# Side-chain replacements in a minibinder against a bacterial anti-sigma factor antagonist

The target is a bacterial anti-sigma factor antagonist.

Target sequence: MEILKKQIEDMDVLVLKGRLDAASAKELKGKVVALARENRVKLIIDMAGVDFIDSSGLGSLISSLRKVNEKQGDIKMVSLQKQVRSVFELTRSHCIFGIFDDVEAALGSF

Starting binder sequence: SLLRRLVRSASPEREEYLEQFFAELLDVLVRKEEAGAGAPVSEADKERLFRALARVMGKSDPEGYEELRREIEEQLAQ

In silico complex, binder last:
């Protein structure tokens, strides 16, 4: 999985490409923890390039949200593909994360 | 929602239990969807799921536990 970070003001966008499984979820959480240590806690995860998520991936996203929340931050999700959105809806994770159509909408939600 | 509040408010000591709960929830729900509408969820799967939920909130928030358990059981019955 590829992770590209872009910074916009006090927000960071993590653009993901690939599968969000046990191995890649660990990499993503590591980057989120590093950002939280730098007090960068307004995060947007761009999921347009993510075509698969499993329970390890979902768990890692929830752990990442909790790390950011410890410092009064939040994680927004954008551009979920249909199959990934179905996982979020089945687990009611769409009630846990703010989900938006695109980055611009998520930026405005902070 | 009760799930959002749970995730955002759970103590760091409960993080592993919370991850286990969502892993079990996803596993059960995906299998149910693959089996089709009206397919029964095994009692073993339900027991494992709700035991995980109880570890997160059963004694600390028994009313929230019962409410969330009821909501999940309703979803599993569909």
């Amino acid at each position: 999985m590829e992770i590209l970070k872009k910074q916009i003001e006090d927000m960071d966008v993590l653009v993901l490409k690939g599968r969000l499984d046990a191995a890649s979820a660990k990499e993503l959480k590591g980057k989120v923890v590093a950002l939280a240590r730098e007090n960068r806690v307004k995060l947007i995860i761009d999921m347009a390039g993510v075509d698969f998520i499993d329970s390890s991936g979902l768990g890692s996203l929830i752990s990442s949200l909790r790390k950011v929340n410890e410092k009064q931050g939040d994680i927004k999700m954008v551009s979920l593909q249909k199959q990934v959105r179905s996982v979020f809806e089945l687990t009611r994770s769409h009630c846990i994360f703010g989900i938006f159509d695109d980055v611009e909408a998520a930026l405005g939600s902070f | 929602s009760l799930l959002r509040r749970l995730v955002r408010s759970a103590s760091p000591e409960r993080e592993e239990y919370l991850e286990q709960f969502f892993a079990e929830l996803l596993d059960v729900l995906v299998r149910k969807e693959e089996a089709g509408a009206g397919a029964p969820v095994s009692e073993a799967d339900k027991e494992r799921l709700f035991r995980a939920l109880a570890r997160v909130m059963g004694k600390s928030d028994p009313e929230g536990y019962e409410e969330l358990r009821r909501e999940i059981e309703e979803q599993l019955a569909q």

All structures and outcomes here are computed predictions, and measured binding could differ.

## Variant 1: D27A

Replacing Asp27 in the binder's second helix with alanine leaves predicted binding essentially unchanged. Neither side chain keeps up a contact with the target, although elsewhere binder Phe22 gains packing against target Leu58. The starting design remains the incumbent, the best design so far and the parent of the next variant.

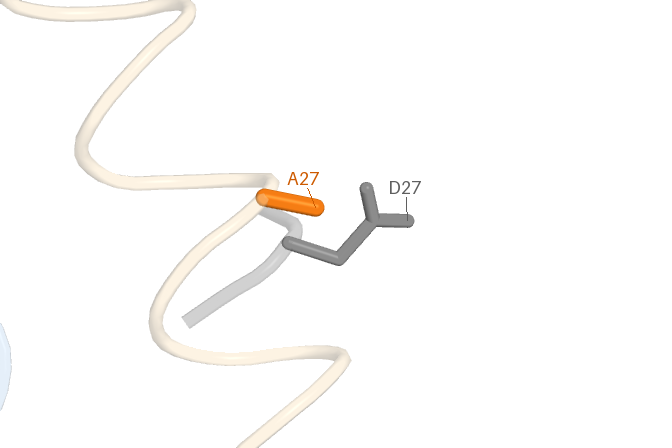
D27A is shown with the old side chain gray and the new one orange; target residues are blue in close-ups, but none is near enough to appear here. The close-ups each come from a single predicted structure, whose polar contacts are dashed; the discussion ignores those that don't recur across predictions.

## Variant 2: F22N

F22N, also in helix 2, is predicted to weaken binding. The binder's phenylalanine rests against target Ile62 and Ile96, whereas the asparagine variant cannot be placed on the target with confidence. A small polar amide is probably a poor substitute for an aromatic ring against these hydrophobic side chains.

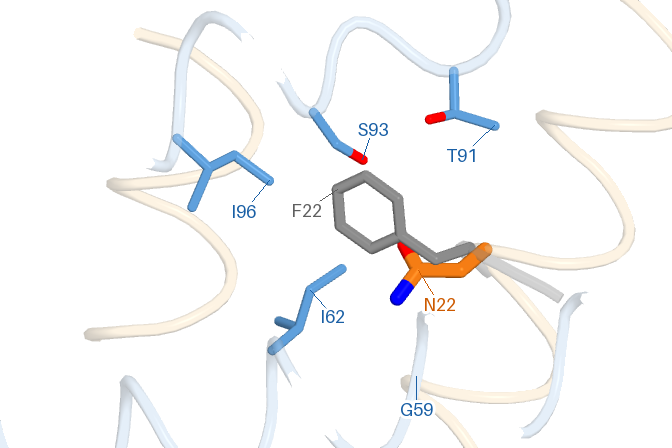
F22N is shown with target Gly59, Ile62, Thr91, Ser93 and Ile96.

## Variant 3: Q75L

With Q75L in helix 4, the design ranks about level with the incumbent, which stays. Binder Gln75 hydrogen-bonds to target Arg92 and the backbone of target Leu90. Leucine gives up those bonds but packs against Arg92, while binder Leu18 picks up target Ile62. The added packing may offset the polar losses.

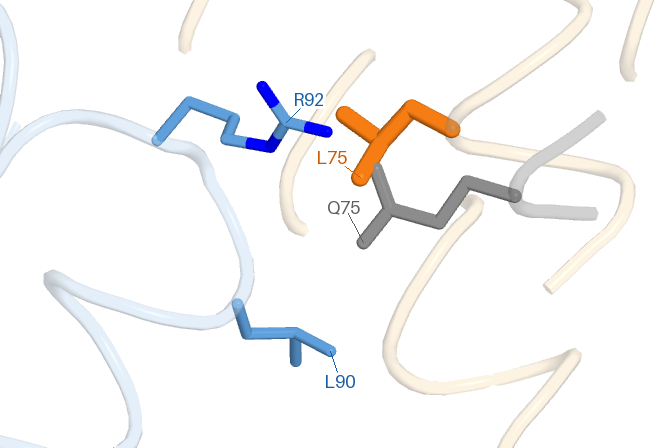
Q75L is shown beside target Leu90 and Arg92.

## Variant 4: A23L

A23L enlarges a side chain in helix 2, and predicted affinity falls. Binder Ala23 only grazes target Ser55, and with leucine there the model finds no reliable bound arrangement. A bulky, branched hydrophobic group may fit badly against this polar spot.

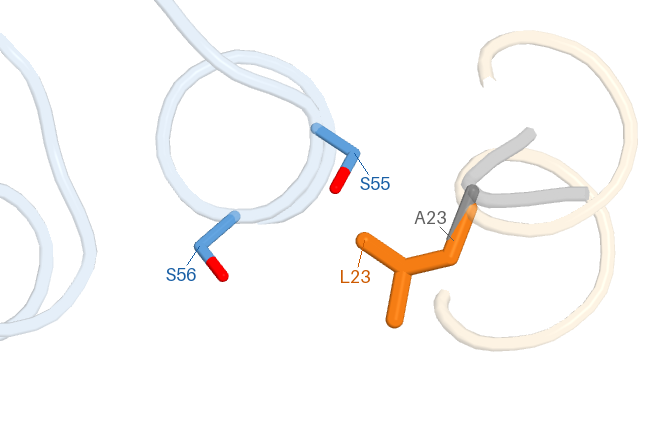
A23L is shown beside target Ser55 and Ser56.

## Variant 5: A23E

A23E puts glutamate at the same position, with no appreciable change in predicted binding. The new side chain lies against target Ser55, and binder Leu18 gains contact with target Ile62. Size alone therefore cannot explain the leucine result; perhaps a flexible chain with a water-friendly tip is easier to accommodate. The incumbent keeps alanine.

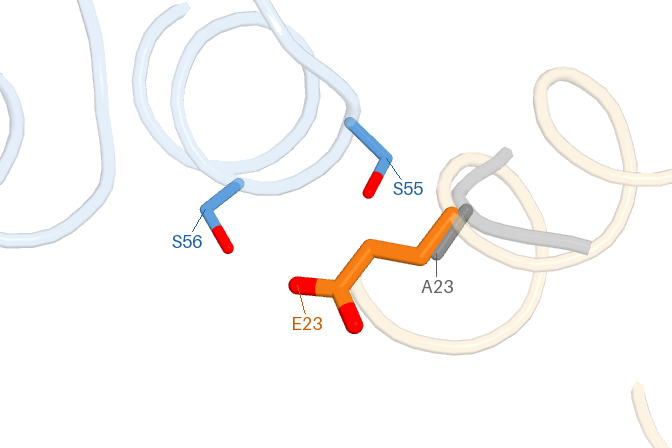
A23E is shown with target Ser55 and Ser56.

## Variant 6: E15H

The E15H variant, altered in helix 2, is less likely to bind, by the model. Binder Glu15 forms a salt bridge with target Lys29 and a hydrogen bond with target Ser63. With histidine, the binder's placement becomes uncertain, plausibly because a mostly neutral ring cannot supply the negative charge that pairs with lysine.

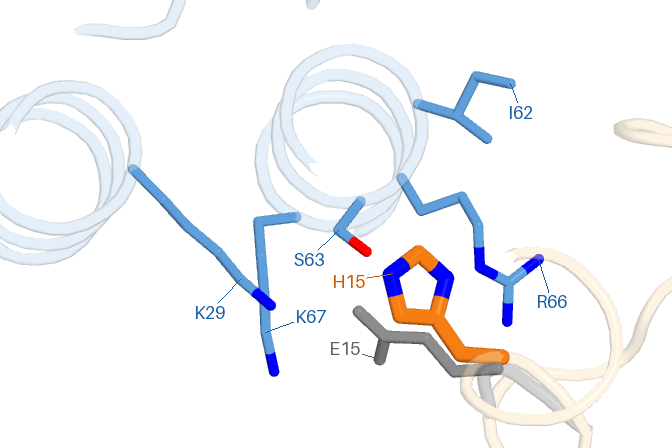
E15H, laid onto the incumbent's pose, is shown with target Lys29, Ile62, Ser63, Arg66 and Lys67.

## Variant 7: R8D

R8D reverses a charge in helix 1, and predicted affinity holds about steady. Binder Arg8 hydrogen-bonds to target Asn69, while aspartate only brushes that residue and target Arg66. Binder Leu18 again gains target Ile62. The hydrogen bond appears dispensable, but the replacement brings no advantage and is not kept.

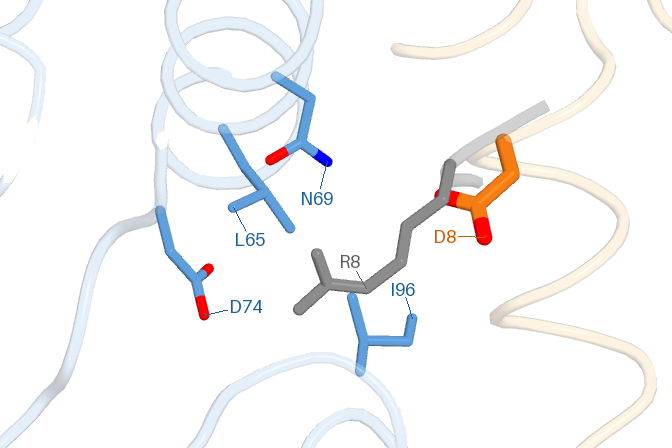
R8D is shown with target Leu65, Asn69, Asp74 and Ile96.

## Variant 8: F22L

F22L trades the binder's aromatic ring for an aliphatic side chain and ranks worse. The incumbent's packing against target Ile62 and Ile96 gives way to a complex the model cannot settle. Since both leucine and asparagine fall short, this site probably needs the size or flat shape of phenylalanine as well as its hydrophobicity.

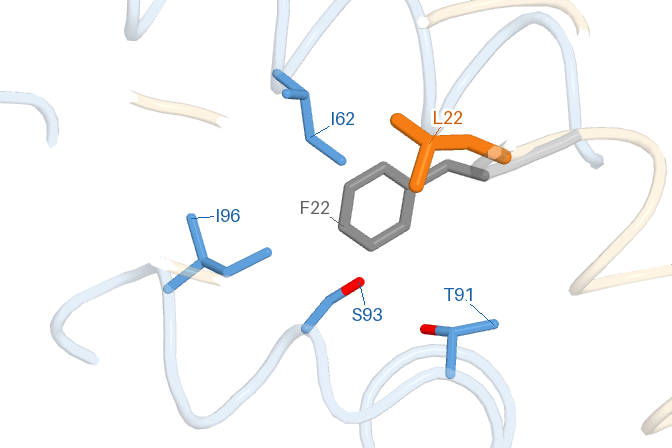
F22L is shown with target Ile62, Thr91, Ser93 and Ile96.

## Variant 9: E15R

With E15R, predicted binding is reduced. The binder loses the carboxylate that engages target Lys29 and Ser63, and no trustworthy pose emerges. Arginine would bring positive charge to a target surface already carrying Lys29, Arg66 and Lys67, so repulsion may add to the cost of the lost salt bridge.

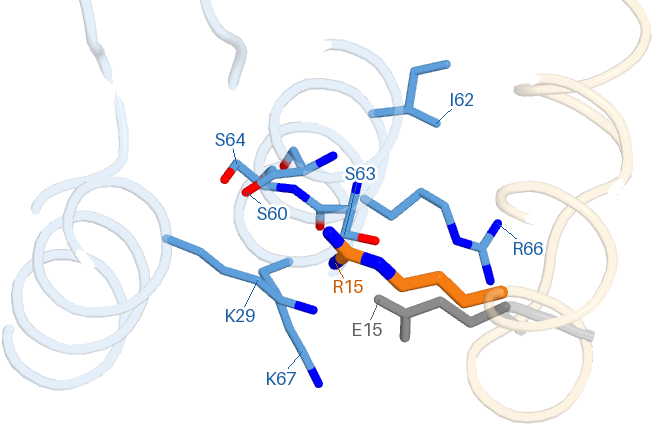
E15R, superimposed on the incumbent's pose, is shown with target residues including Lys29, Ser63, Arg66 and Lys67.

## Variant 10: E66A

E66A, in the binder's fourth helix, makes little difference to predicted binding. Neither glutamate nor alanine has a lasting contact with the target, which fits a position outside the interface. The incumbent stands.

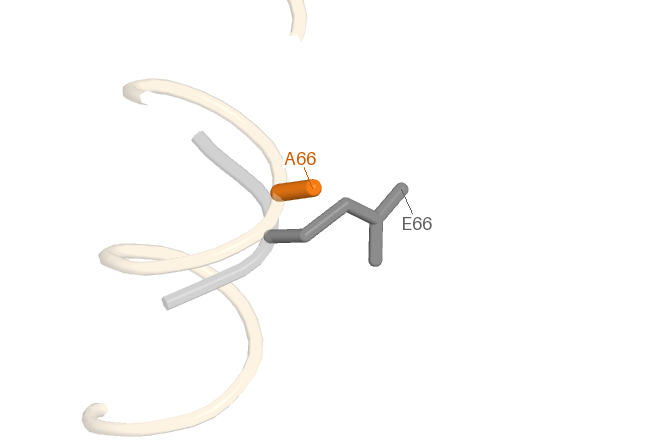
The binder's E66A replacement is shown with no target residue close enough to draw.

## Variant 11: E15M

E15M introduces a flexible, uncharged side chain and is predicted to weaken binding. Methionine cannot reproduce glutamate's salt bridge to target Lys29 and is a poor partner for target Ser63, and the bound pose is again unresolved. Histidine, arginine and methionine all lack negative charge, the simplest explanation for their shared outcome.

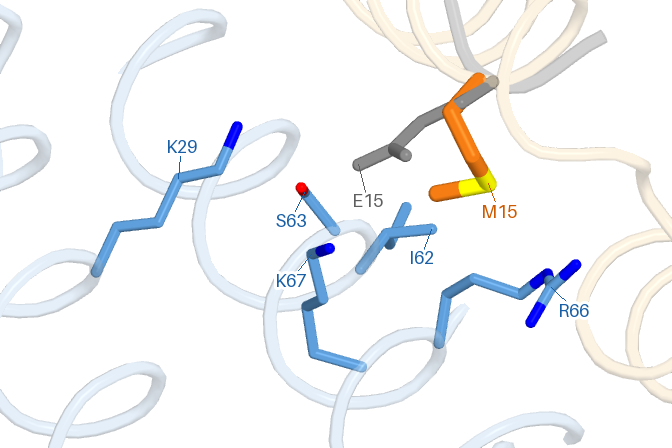
E15M is shown with target Lys29, Ile62, Ser63, Arg66 and Lys67.

## Variant 12: L3W

L3W places tryptophan in helix 1, and predicted affinity rises. Binder Leu3 packs against target Arg92 and Ile96; tryptophan keeps both and also reaches target Cys95. Its broad ring probably covers this patch more fully.

Other contacts shift too. Binder Ser1 hydrogen-bonds to the backbone of target Cys95, binder Pro12 meets target Arg66, and binder Glu15 adds a salt bridge to target Lys67. Binder Val7, Leu18 and Leu26 lose their packing with target Ile62, Arg66 and Asp54, respectively. The L3W variant becomes the incumbent.

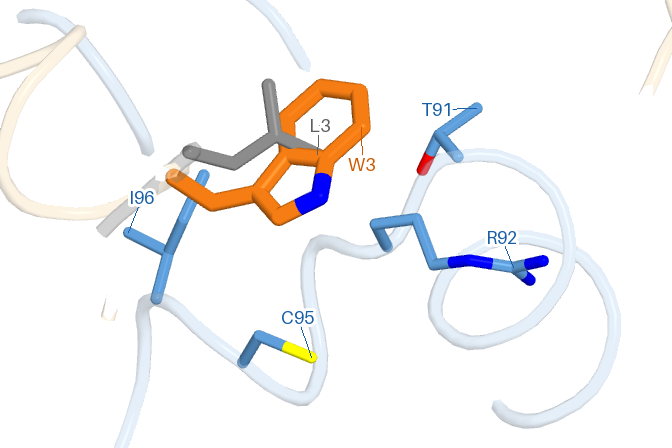
L3W is shown with target Thr91, Arg92, Cys95 and Ile96.

## Variant 13: L26A

When L26A in helix 2 is added to L3W, predicted binding is greatly improved. Binder Leu26 contacts target Ser55, Val87 and Thr91, and alanine retains only Ser55. Elsewhere, binder Val7 gains target Ile62 and Leu65, and binder Ala10 settles against target Arg66. Binder Ser1 loses its hydrogen bond to target Cys95, Trp3 its packing there, and Pro12 its packing with target Arg66.

The local contacts alone do not explain the gain. One possibility is that the smaller side chain lets the whole binder seat more comfortably. The incumbent now carries L3W and L26A.

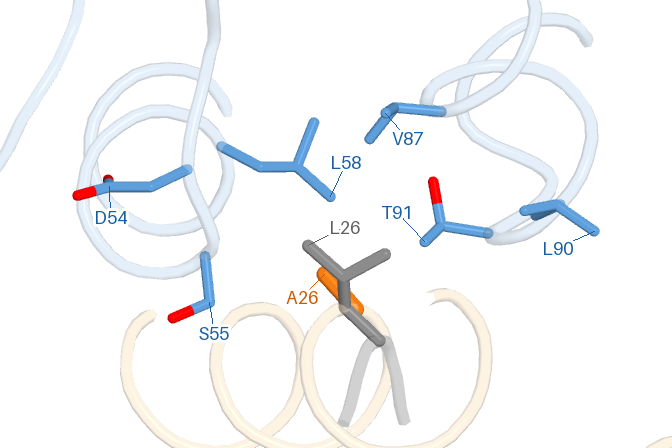
L26A is shown with target Asp54, Ser55, Leu58, Val87, Leu90 and Thr91.

## Variant 14: Q75L

Made on this incumbent, Q75L ranks worse. Binder Gln75 gives up its hydrogen bond to the backbone of target Leu90, and leucine leans on target Arg92 instead. Binder Leu29 also loses Leu90, while binder Glu15 adds packing against target Lys67. A looser hold on Leu90 may be the cause. The same replacement is neutral in the starting design, so tolerance can depend on the surrounding sequence.

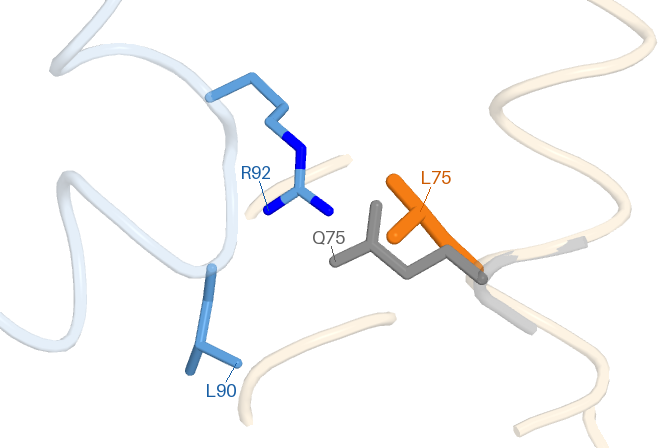
Q75L is shown with target Leu90 and Arg92.

## Variant 15: A10V

With A10V, in the loop after helix 1, predicted affinity falls sharply. Both alanine and valine pack against target Arg66 and hydrogen-bond to it through their backbone, so the differences lie elsewhere. Binder Glu15 loses its salt bridge to target Lys29, swaps packing for a hydrogen bond at target Ser63, and approaches the like charge of target Glu70. Binder Val7 loses target Leu65 but gains a backbone hydrogen bond to Arg66. The branched valine may shift the loop enough to upset the nearby charge pairing.

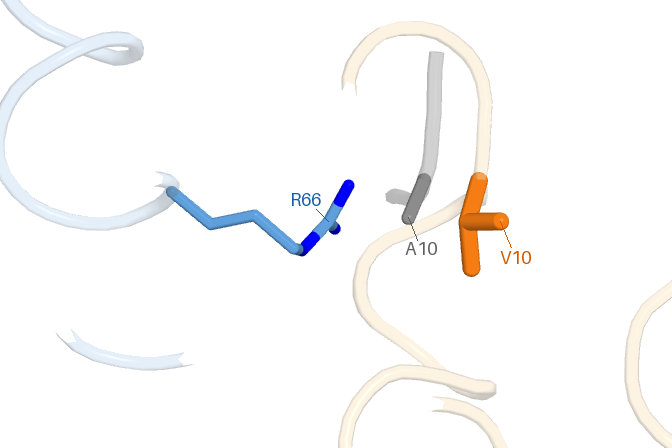
A10V is shown beside target Arg66.

## Variant 16: D27A

On the current incumbent, D27A reduces predicted binding. Aspartate and alanine each make only glancing contact with target Ser55, so the contacts offer no explanation. As with Q75L, a replacement that is harmless in the starting design carries a cost here, and the binder keeps Asp27.

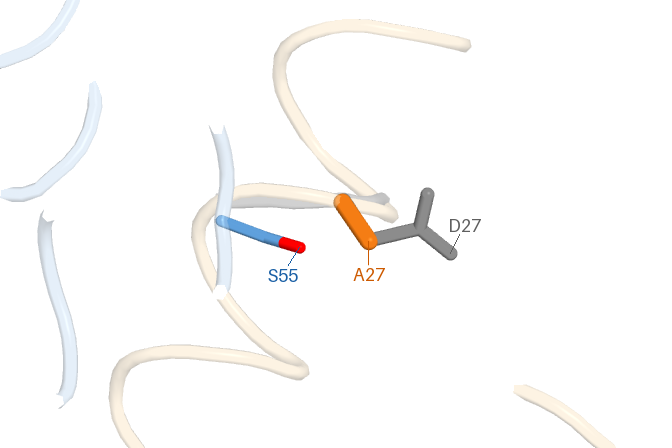
D27A is shown beside target Ser55.

## Variant 17: P12A

P12A, in the loop before helix 2, leaves predicted affinity about where it is. Proline and alanine both just skim target Arg66 and Glu70, which suggests that the rigid ring contributes little to the interface. The incumbent is retained.

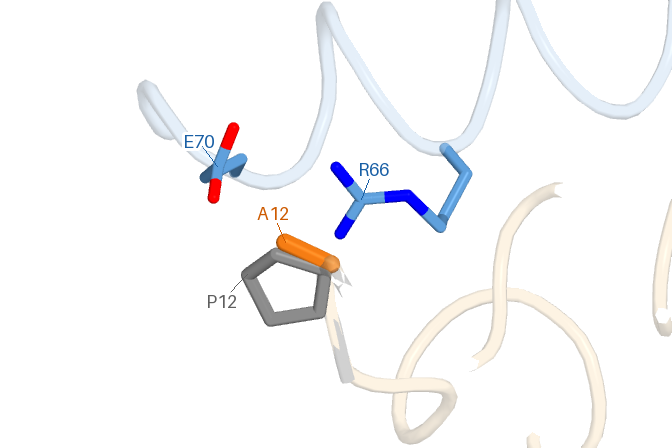
P12A is shown with target Arg66 and Glu70.

## Variant 18: E33A

E33A shortens a side chain in helix 2 and makes the design far less likely to bind, by the model. Alanine still touches target Leu90, as glutamate does. Farther away, binder Val7 loses target Leu65 and binder Glu19 loses target Ser60, while binder Asp27 gains a hydrogen bond to target Ser55. These shifts hint at altered seating but do not clearly account for so large a drop.

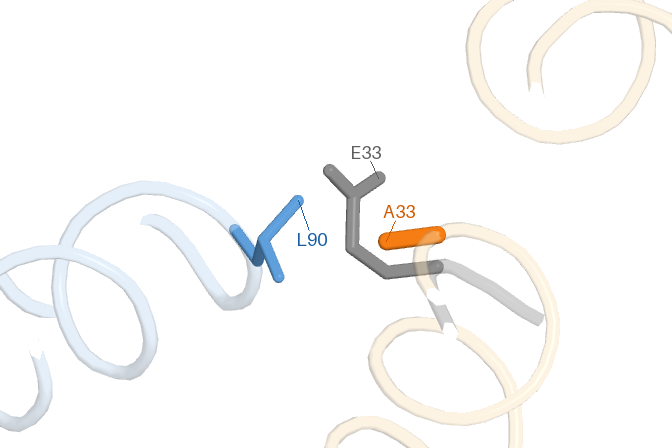
E33A is shown beside target Leu90.

## Variant 19: A23D

The A23D variant ranks far worse than the incumbent. Binder Ala23 now packs against target Ser55, and aspartate turns that contact into a hydrogen bond. Binder Ser1 and Trp3 regain contacts with target Cys95, and binder Arg4 packs against target Ile96. However, binder Glu19 loses target Gly59 and Ser60, and binder Glu33 loses target Leu90.

Aspartate, like leucine, branches closer to the backbone than glutamate and may nudge helix 2 out of place. That inference is tentative, because the other two replacements are made in the starting design.

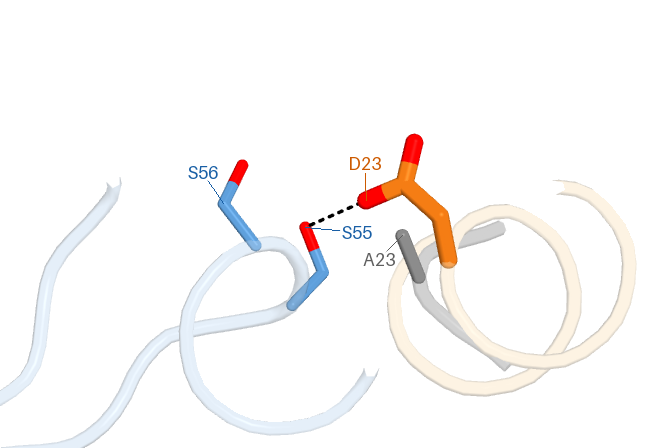
A23D is shown with target Ser55 and Ser56.

## The design with L3W and L26A

The best design overall is variant 13, which carries L3W and L26A. It ranks far better than the start, and its interface is predicted with confidence.

Final binder sequence: SLWRRLVRSASPEREEYLEQFFAELADVLVRKEEAGAGAPVSEADKERLFRALARVMGKSDPEGYEELRREIEEQLAQ

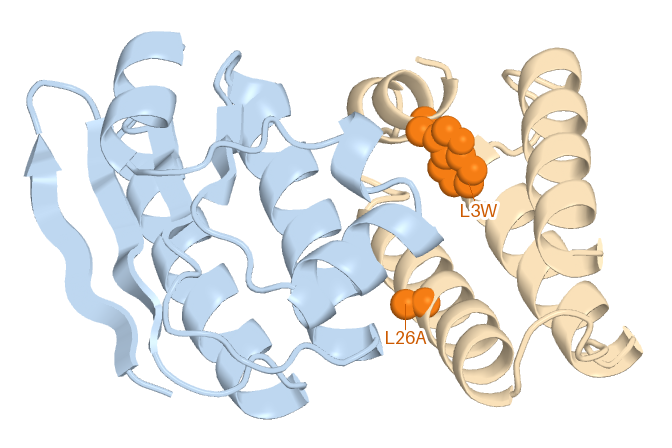
The whole final complex is shown with the target pale blue, the binder pale orange, and the L3W and L26A side chains as orange spheres.

## What this target wants from a binder

The predictions favor hydrophobic cover around target Ile62 and Ile96. On the binder, that means tryptophan at position 3 against target Arg92 and Ile96, and phenylalanine at 22 against both isoleucines, supported by Val7 and Leu18. Leucine and asparagine are poor substitutes at 22.

They also favor negative charge facing the target's basic patch. Binder Glu15 pairs with target Lys29, Arg66 and Lys67, and binder Glu19 engages target Lys29 and Ser63. Every neutral or positive replacement tried at 15 lowers predicted affinity. Further salt bridges, untested by replacement, join binder Arg4 to target Asp74 and binder Glu71 to target Arg92.

Alanine is favored at binder position 26 and is a safe choice at 23, both facing target Ser55, and it outranks valine at position 10 beside target Arg66. Leucine at 23 or 26 and aspartate at 23 are best avoided. Around target Leu90, the model prefers a binder that keeps Glu33 and Gln75. It also favors retaining binder Asp27 in the final design, even though that residue hardly meets the target.